The target was a bacterial polymerase beta nucleotidyltransferase domain-containing protein.

Target sequence: MFDTSILDEAIRARRQRLAAEQAELFDCVRRTLLELRESLGIEAAYIVGSLRSPDSWRESSDIDVAVGGCSPVVLELMKKLEDATGRVVDVIDLDRHPSPQSFTQSGVKVYG

Starting nanobody, numbered sequentially: QLQLVESGGGLVQAGGSMRLSCAASGTFNIDYMGWHRQAPGKQRELVARIYEGTPHYDDSVKGRFTISRDNTKNTVYLQMNSLKVEDTAVYYCAAATLDPAYARYKRRYWGQGTQVTVSS

Backbone model:
Amino acid sequence: MFDTSILDEAIRARRQRLAAEQAELFDCVRRTLLELRESLGIEAAYIVGSLRSPDSWRESSDIDVAVGGCSPVVLELMKKLEDATGRVVDVIDLDRHPSPQSFTQSGVKVYG
Amino acid sequence: QLQLVESGGGLVQAGGSMRLSCAASGTFNIDYMGWHRQAPGKQRELVARIYEGTPHYDDSVKGRFTISRDNTKNTVYLQMNSLKVEDTAVYYCAAATLDPAYARYKRRYWGQGTQVTVSS
Repeated sequence: MFDTSILDEAIRARRQRLAAEQAELFDCVRRTLLELRESLGIEAAYIVGSLRSPDSWRESSDIDVAVGGCSPVVLELMKKLEDATGRVVDVIDLDRHPSPQSFTQSGVKVYG
Repeated sequence: QLQLVESGGGLVQAGGSMRLSCAASGTFNIDYMGWHRQAPGKQRELVARIYEGTPHYDDSVKGRFTISRDNTKNTVYLQMNSLKVEDTAVYYCAAATLDPAYARYKRRYWGQGTQVTVSS
């Protein structure tokens, strides 16, 4: 007779921890992107990928952002986001992507 | 995997000049190459970058430093003139590669750092 009560509690605790982490990282990324709007001249910013929802966030998840006006400043943008979050950050260049609507329609808009 | 190999650091007197080099190994399409520096007790900050042949400089080095790139060797150079004690730092080469299929930068690559010390 397998008792799942300890396993079920561990699953719930993990989900709680991941949801708290996602909320912290989401707010950190949003605030950092707002700060970078003026300092780097970023024109548009979206949070995309698994960071959009606590339900999609996993331990292995990278932070994904879709950004317009980032091409000349991408190294600075990535550094500032990585310094702020302690995570690997993927940057999608909205100005060079062939179908930017796939991110602007489904992403969480920060500005632009 | 992309590797960045830096050379050219050392000790120099204020007012002097020094040239840093950074060679990227492999055949990667490297859209960005640049230099950052980390002074003692400070965060690593941009010094210069070059994107599609167009350089950009931090205000603190503008007019004194020149970044250039030899695409045939995947090598970026930083010519540092009129050096000041305030330029003392570990200088890091940096690069980013674009995945053209997805217009995505997945990571920044860093060299090991080279010490530049400017004495008065």

All structures and binding outcomes described here were computed rather than measured.

## Candidate 1: Arg108Leu

Arg108Leu left predicted affinity for the target much higher. In the binder's CDR3, Arg108 had lain against target helix residues Leu75, Met78 and Lys79 and formed a salt bridge with Glu82. Leucine gave up the bridge but kept the packing, suggesting that this patch valued a nonpolar side chain above a charge pair. This design became the parent, the basis for further edits.

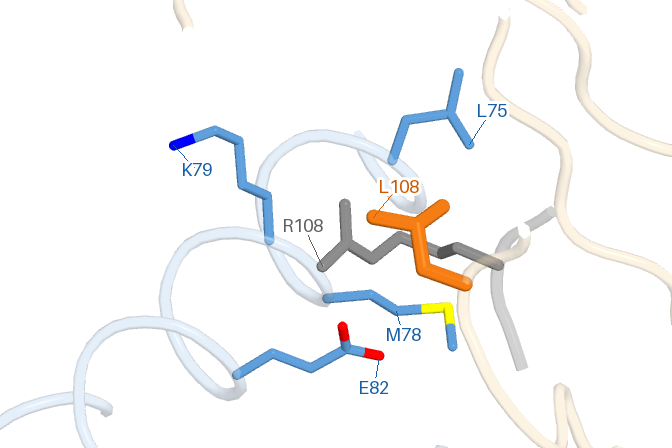
Arg108Leu, with the old side chain gray, the new one orange, and target Leu75, Met78, Lys79 and Glu82 blue. Each close-up shows one of several predicted models, with close polar atoms joined by dashes; the discussion ignores those that don't recur across predictions.

## Candidate 2: Arg49His + Arg104Leu

When Arg49His + Arg104Leu was introduced, the modelled complex was much weaker. In CDR2, histidine kept the hydrogen bond to the target's Pro72 backbone but lost the packing and salt bridge with Glu76. In CDR3, leucine touched target Asp90 and Ile92 but could not replace the salt bridges to Asp64 and Asp90. Either loss could have been responsible.

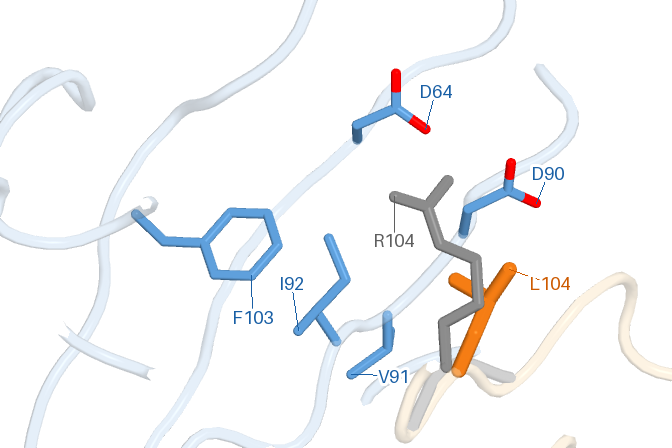
Arg104Leu beside target Asp64, Asp90, Val91 and Ile92.

## Candidate 3: Tyr102His

The Tyr102His variant was predicted to bind about as well as the parent. This CDR3 tyrosine only grazed target Ile92 and His97, and histidine grazed just His97, so there was probably little to gain or lose. The edit was not kept.

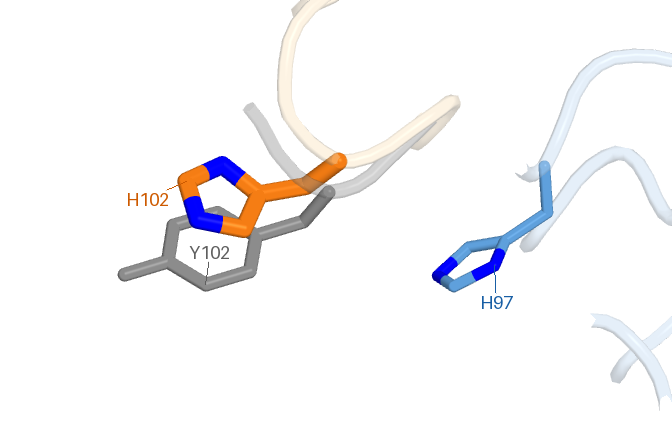
Tyr102His near target His97.

## Candidate 4: Leu108Asp

With Leu108Asp present, the binder's hold was predicted to loosen greatly. Aspartate still met target Met78, but lost Leu75 and Lys79 and placed a negative charge near Glu82. Reduced packing and charge repulsion probably both contributed.

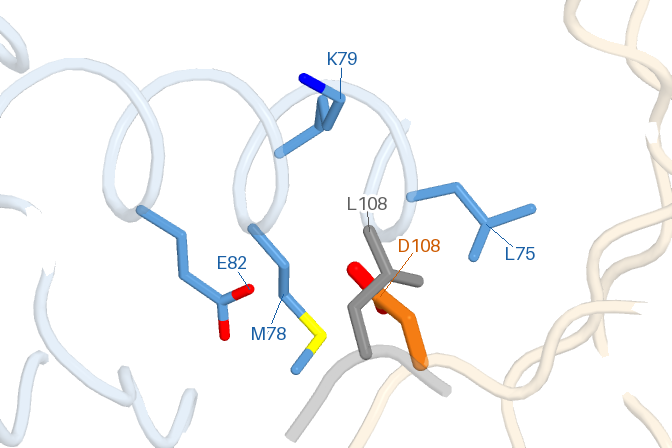
Leu108Asp among target Leu75, Met78, Lys79 and Glu82.

## Candidate 5: Ala95Glu + Thr97Val

Ala95Glu + Thr97Val was computed to be strongly affinity-enhancing. The contacts of these CDR3 residues did not explain why: position 95 only brushed target Leu75 before and after, and position 97 never had a steady partner. Elsewhere, binder Tyr32 exchanged a hydrogen bond to target Ser71 for one to Arg96, binder Ala96 met target Val74, and binder Tyr105 gained a hydrogen bond to target Asp93. The effect may therefore have been indirect. Both edits entered the parent.

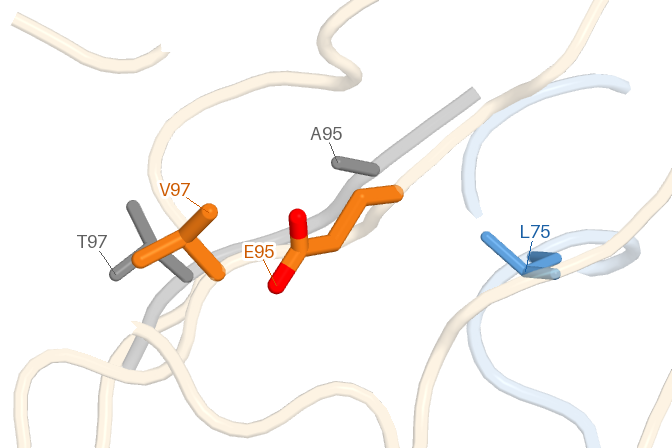
Ala95Glu + Thr97Val with target Leu75.

## Candidate 6: Tyr51Phe + Glu95Ala

In predicted binding, Tyr51Phe + Glu95Ala was a step backward from the parent. The CDR2 ring still rested on target Ser71 and Pro72, but without its hydroxyl it touched Arg96 with no hydrogen bond. Position 95, alanine again, remained at the fringe of target Leu75. The cost of the missing hydroxyl could not be separated from that of the reversion.

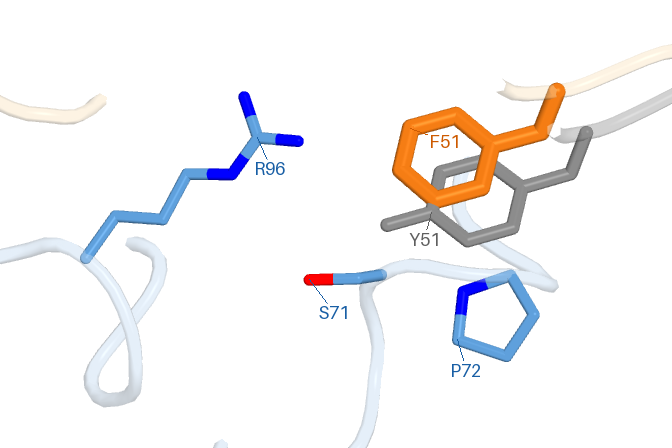
Tyr51Phe beside target Ser71, Pro72 and Arg96.

## Candidate 7: Gly34Ser + Arg49Gly

Gly34Ser + Arg49Gly left computed affinity far lower. The binder could not be placed reliably, so its new contacts were unknown. Glycine removed the side chain that had engaged target Pro72, Val73 and Glu76, while serine added bulk in CDR1 near target Leu75. Either change might have disrupted the fit.

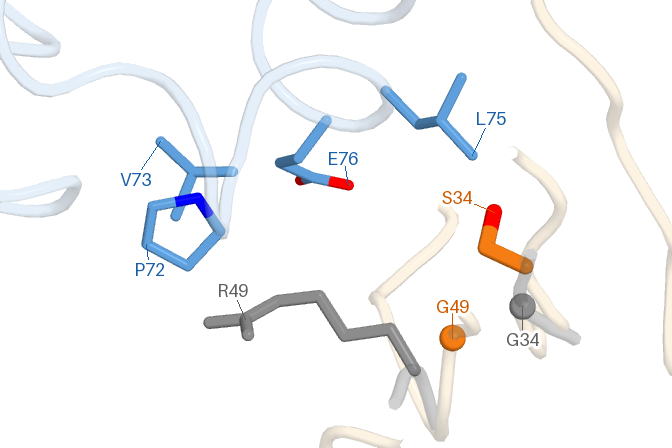
Gly34Ser + Arg49Gly with target Pro72, Val73, Leu75 and Glu76.

## Candidate 8: Arg107Asn + Leu108Ile

When Arg107Asn + Leu108Ile was introduced, the predicted complex was weaker. CDR3 position 107 made only glancing contact with either side chain, and isoleucine reached target Leu75, Met78 and Lys79 just as leucine had. These contacts offered no clear cause, although isoleucine's branch nearer the backbone may have fitted less well.

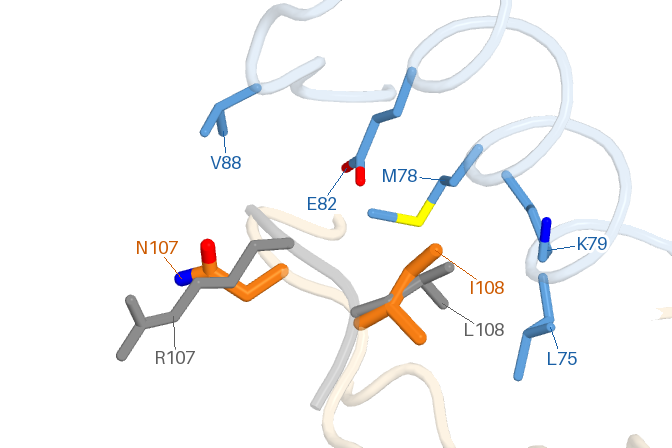
Arg107Asn + Leu108Ile with target Leu75, Met78, Lys79, Glu82 and Val88.

## Candidate 9: Tyr32His + Tyr105Ile

The Tyr32His + Tyr105Ile variant was modelled as a weaker binder than the parent. In CDR1, histidine hydrogen-bonded to the target's Ser71 backbone instead of Arg96. In CDR3, isoleucine kept contact with target Val74 and Met78 and the backbone bond to Val91, but lost the packing against Val91 and Asp93 and the hydrogen bond to Asp93. That smaller footprint was a plausible cause, though neither edit was tested alone.

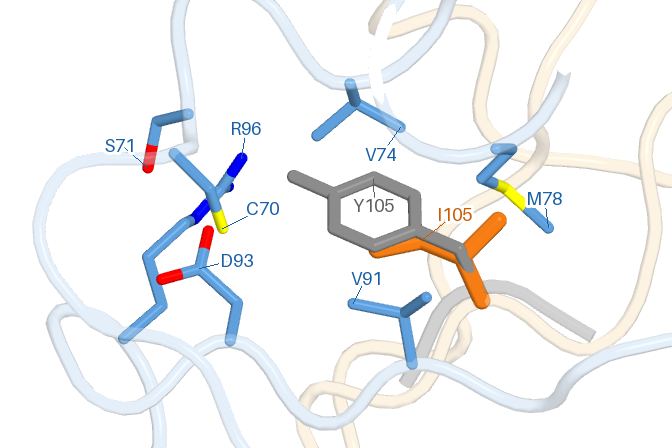
Tyr105Ile among target Val74, Met78, Val91 and Asp93.

## Candidate 10: Tyr51Glu + Leu98Ile

With Tyr51Glu + Leu98Ile present, the computed hold on the target loosened sharply. Glutamate made a hydrogen bond to target Ser71 and a salt bridge with Arg96, but gave up the ring's packing against Ser71 and Pro72. In CDR3, isoleucine lost leucine's contact with target Arg96, and the binder's Arg44 also lost its backbone bond to target Lys79. The new polar contacts apparently could not compensate.

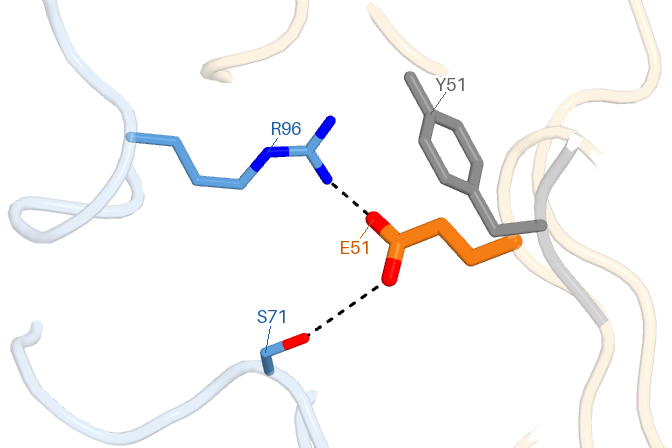
Tyr51Glu with target Ser71 and Arg96, the old binder laid onto the new pose.

## Candidate 11: Met33Phe + Leu108Tyr

Met33Phe + Leu108Tyr was predicted to be strongly affinity-reducing. No dependable bound arrangement emerged. In the parent, CDR1's Met33 had skimmed target Leu75, while binder Leu108 sat against the target helix. An aromatic ring may have been too bulky at either site.

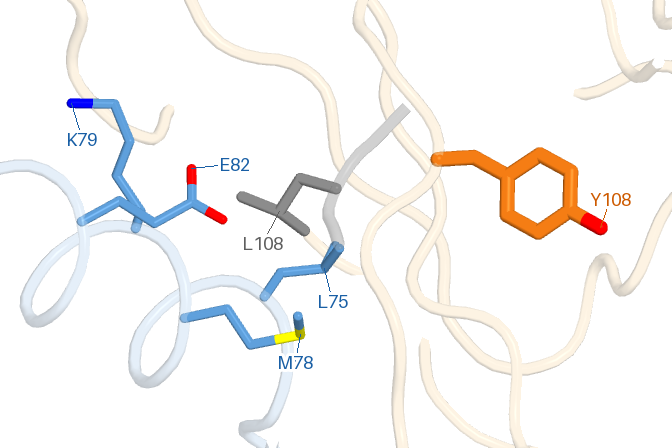
Leu108Tyr with target Leu75, Met78, Lys79 and Glu82, the variant laid onto the parent's pose.

## Candidate 12: Leu108Val

In modelled binding, Leu108Val fell short of the parent. Valine retained target Leu75 and Met78 but no longer reached Lys79. This single edit suggested that nonpolar character was not enough, and that leucine's extra length mattered too.

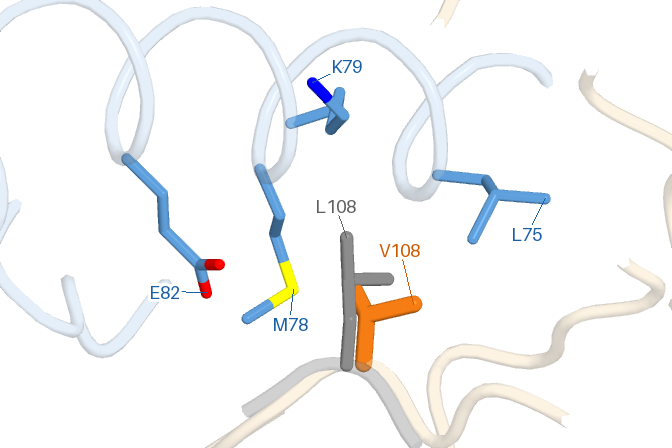
Leu108Val among target Leu75, Met78, Lys79 and Glu82.

## Candidate 13: Arg49Lys + Arg107Leu

Arg49Lys + Arg107Leu left expected affinity much lower. The binder's placement was too uncertain to assign contacts. Lysine kept the positive charge but lacked arginine's broad guanidinium group, which may have been needed to engage target Glu76 and the Pro72 backbone together. Binder Arg107 had been peripheral, but its replacement could also have contributed.

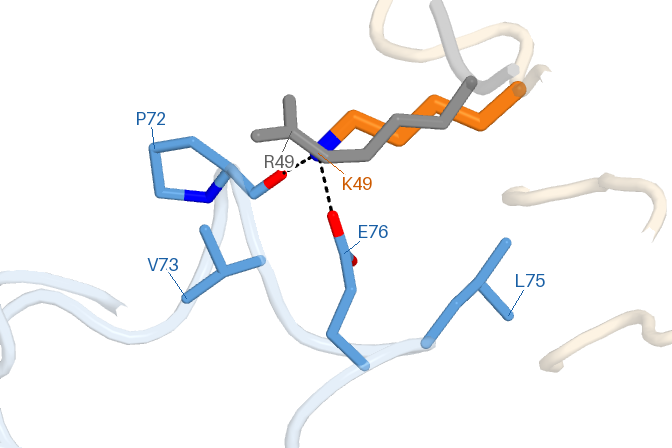
Arg49Lys with target Pro72, Val73, Leu75 and Glu76.

## Candidate 14: Gly34Trp

When Gly34Trp was introduced, the computed complex was far weaker. Glycine had scarcely reached target Leu75, whereas tryptophan pressed against both Val74 and Leu75. However, binder Tyr32 and Ala96 lost target Val74, and binder Arg49 lost its packing with target Glu76. The large ring probably wedged its neighbors away from their partners.

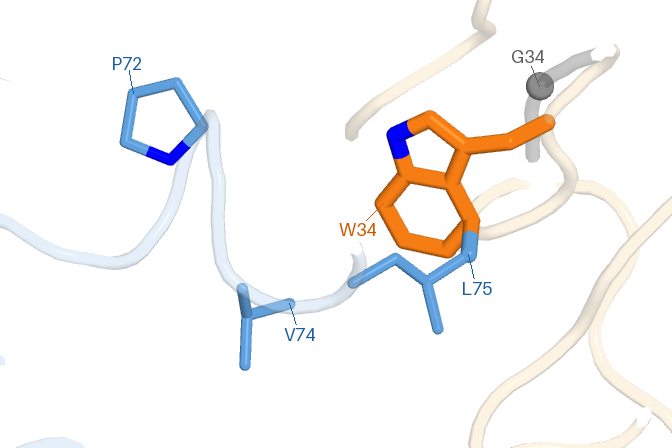
Gly34Trp beside target Pro72, Val74 and Leu75.

## Candidate 15: Tyr32Val + Arg104Asp

The Tyr32Val + Arg104Asp variant was a stronger predicted binder than the parent. Valine gave up tyrosine's contacts with target Ser71 and Arg96 and settled against nonpolar Val74 and Leu75, while binder Asp31 gained a salt bridge with target Arg96. Aspartate at 104 still touched target Asp90 and Ile92, but lost the salt bridges to Asp64 and Asp90 and brought like charge near Asp90. Since that looked unfavorable, valine may have supplied the gain, but no variant isolated it. Both edits entered the parent.

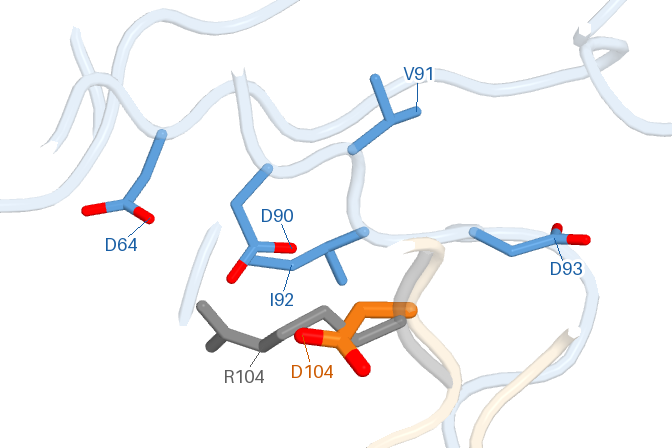
Arg104Asp beside target Asp64, Asp90 and Ile92.

## Candidate 16: Glu52Arg + Leu98Phe

With Glu52Arg + Leu98Phe present, the predicted hold stayed about the same. CDR2's Glu52 had hardly contacted target Arg96, and arginine put a like charge beside it. Phenylalanine kept target Arg96 and added Asp93, while binder Tyr51 lost its hydrogen bond to target Arg96. Gains and losses may have cancelled, and the parent was retained.

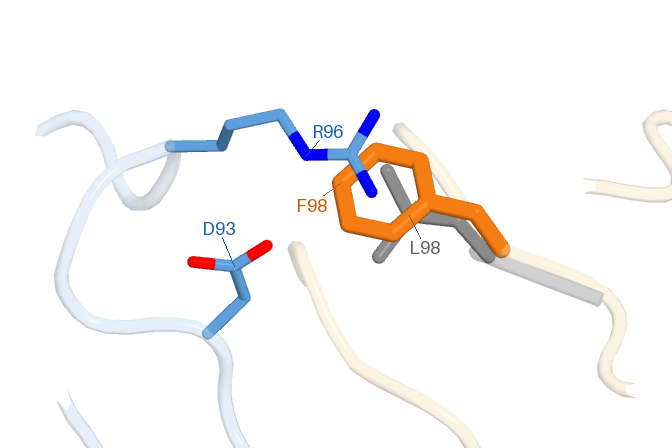
Leu98Phe with target Asp93 and Arg96.

## What the predictions favored

The best design was candidate 15, carrying Tyr32Val + Ala95Glu + Thr97Val + Arg104Asp + Arg108Leu. Its predicted binding was far better than that of the start.

Final sequence: QLQLVESGGGLVQAGGSMRLSCAASGTFNIDVMGWHRQAPGKQRELVARIYEGTPHYDDSVKGRFTISRDNTKNTVYLQMNSLKVEDTAVYYCAEAVLDPAYADYKRLYWGQGTQVTVSS

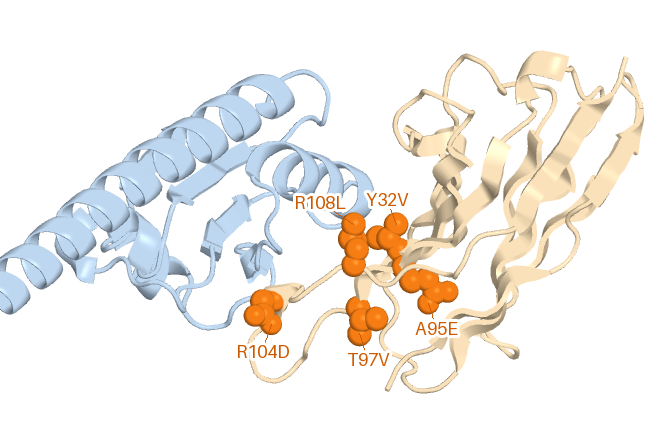
The final complex, with the target pale blue, the binder pale orange, and side chains that differ from the start as orange spheres.

The predictions favored moderately sized nonpolar side chains against the target helix. The clearest case was binder Leu108 on target Leu75, Met78 and Lys79, where arginine, aspartate and valine each did worse. Binder Val32 on target Val74 and Leu75 fitted the same theme.

Paired edits gave less direct support for three other binder residues: Arg49, to engage target Glu76 and the Pro72 backbone; Tyr51, to cover target Ser71 and Pro72 and hydrogen-bond to Arg96; and Tyr105, to cover target Val74 and Met78. The backbones of binder Ala103 and Tyr105 also bonded to the target strand at Asp93 and Val91. Binder Glu95 and Val97 were favored as a pair despite little direct contact, and salt bridges from positions 104 and 108 were dispensable.

The predictions argued against tryptophan at binder position 34, charge or shortening at 108 and, more tentatively, replacing Arg49, even with lysine.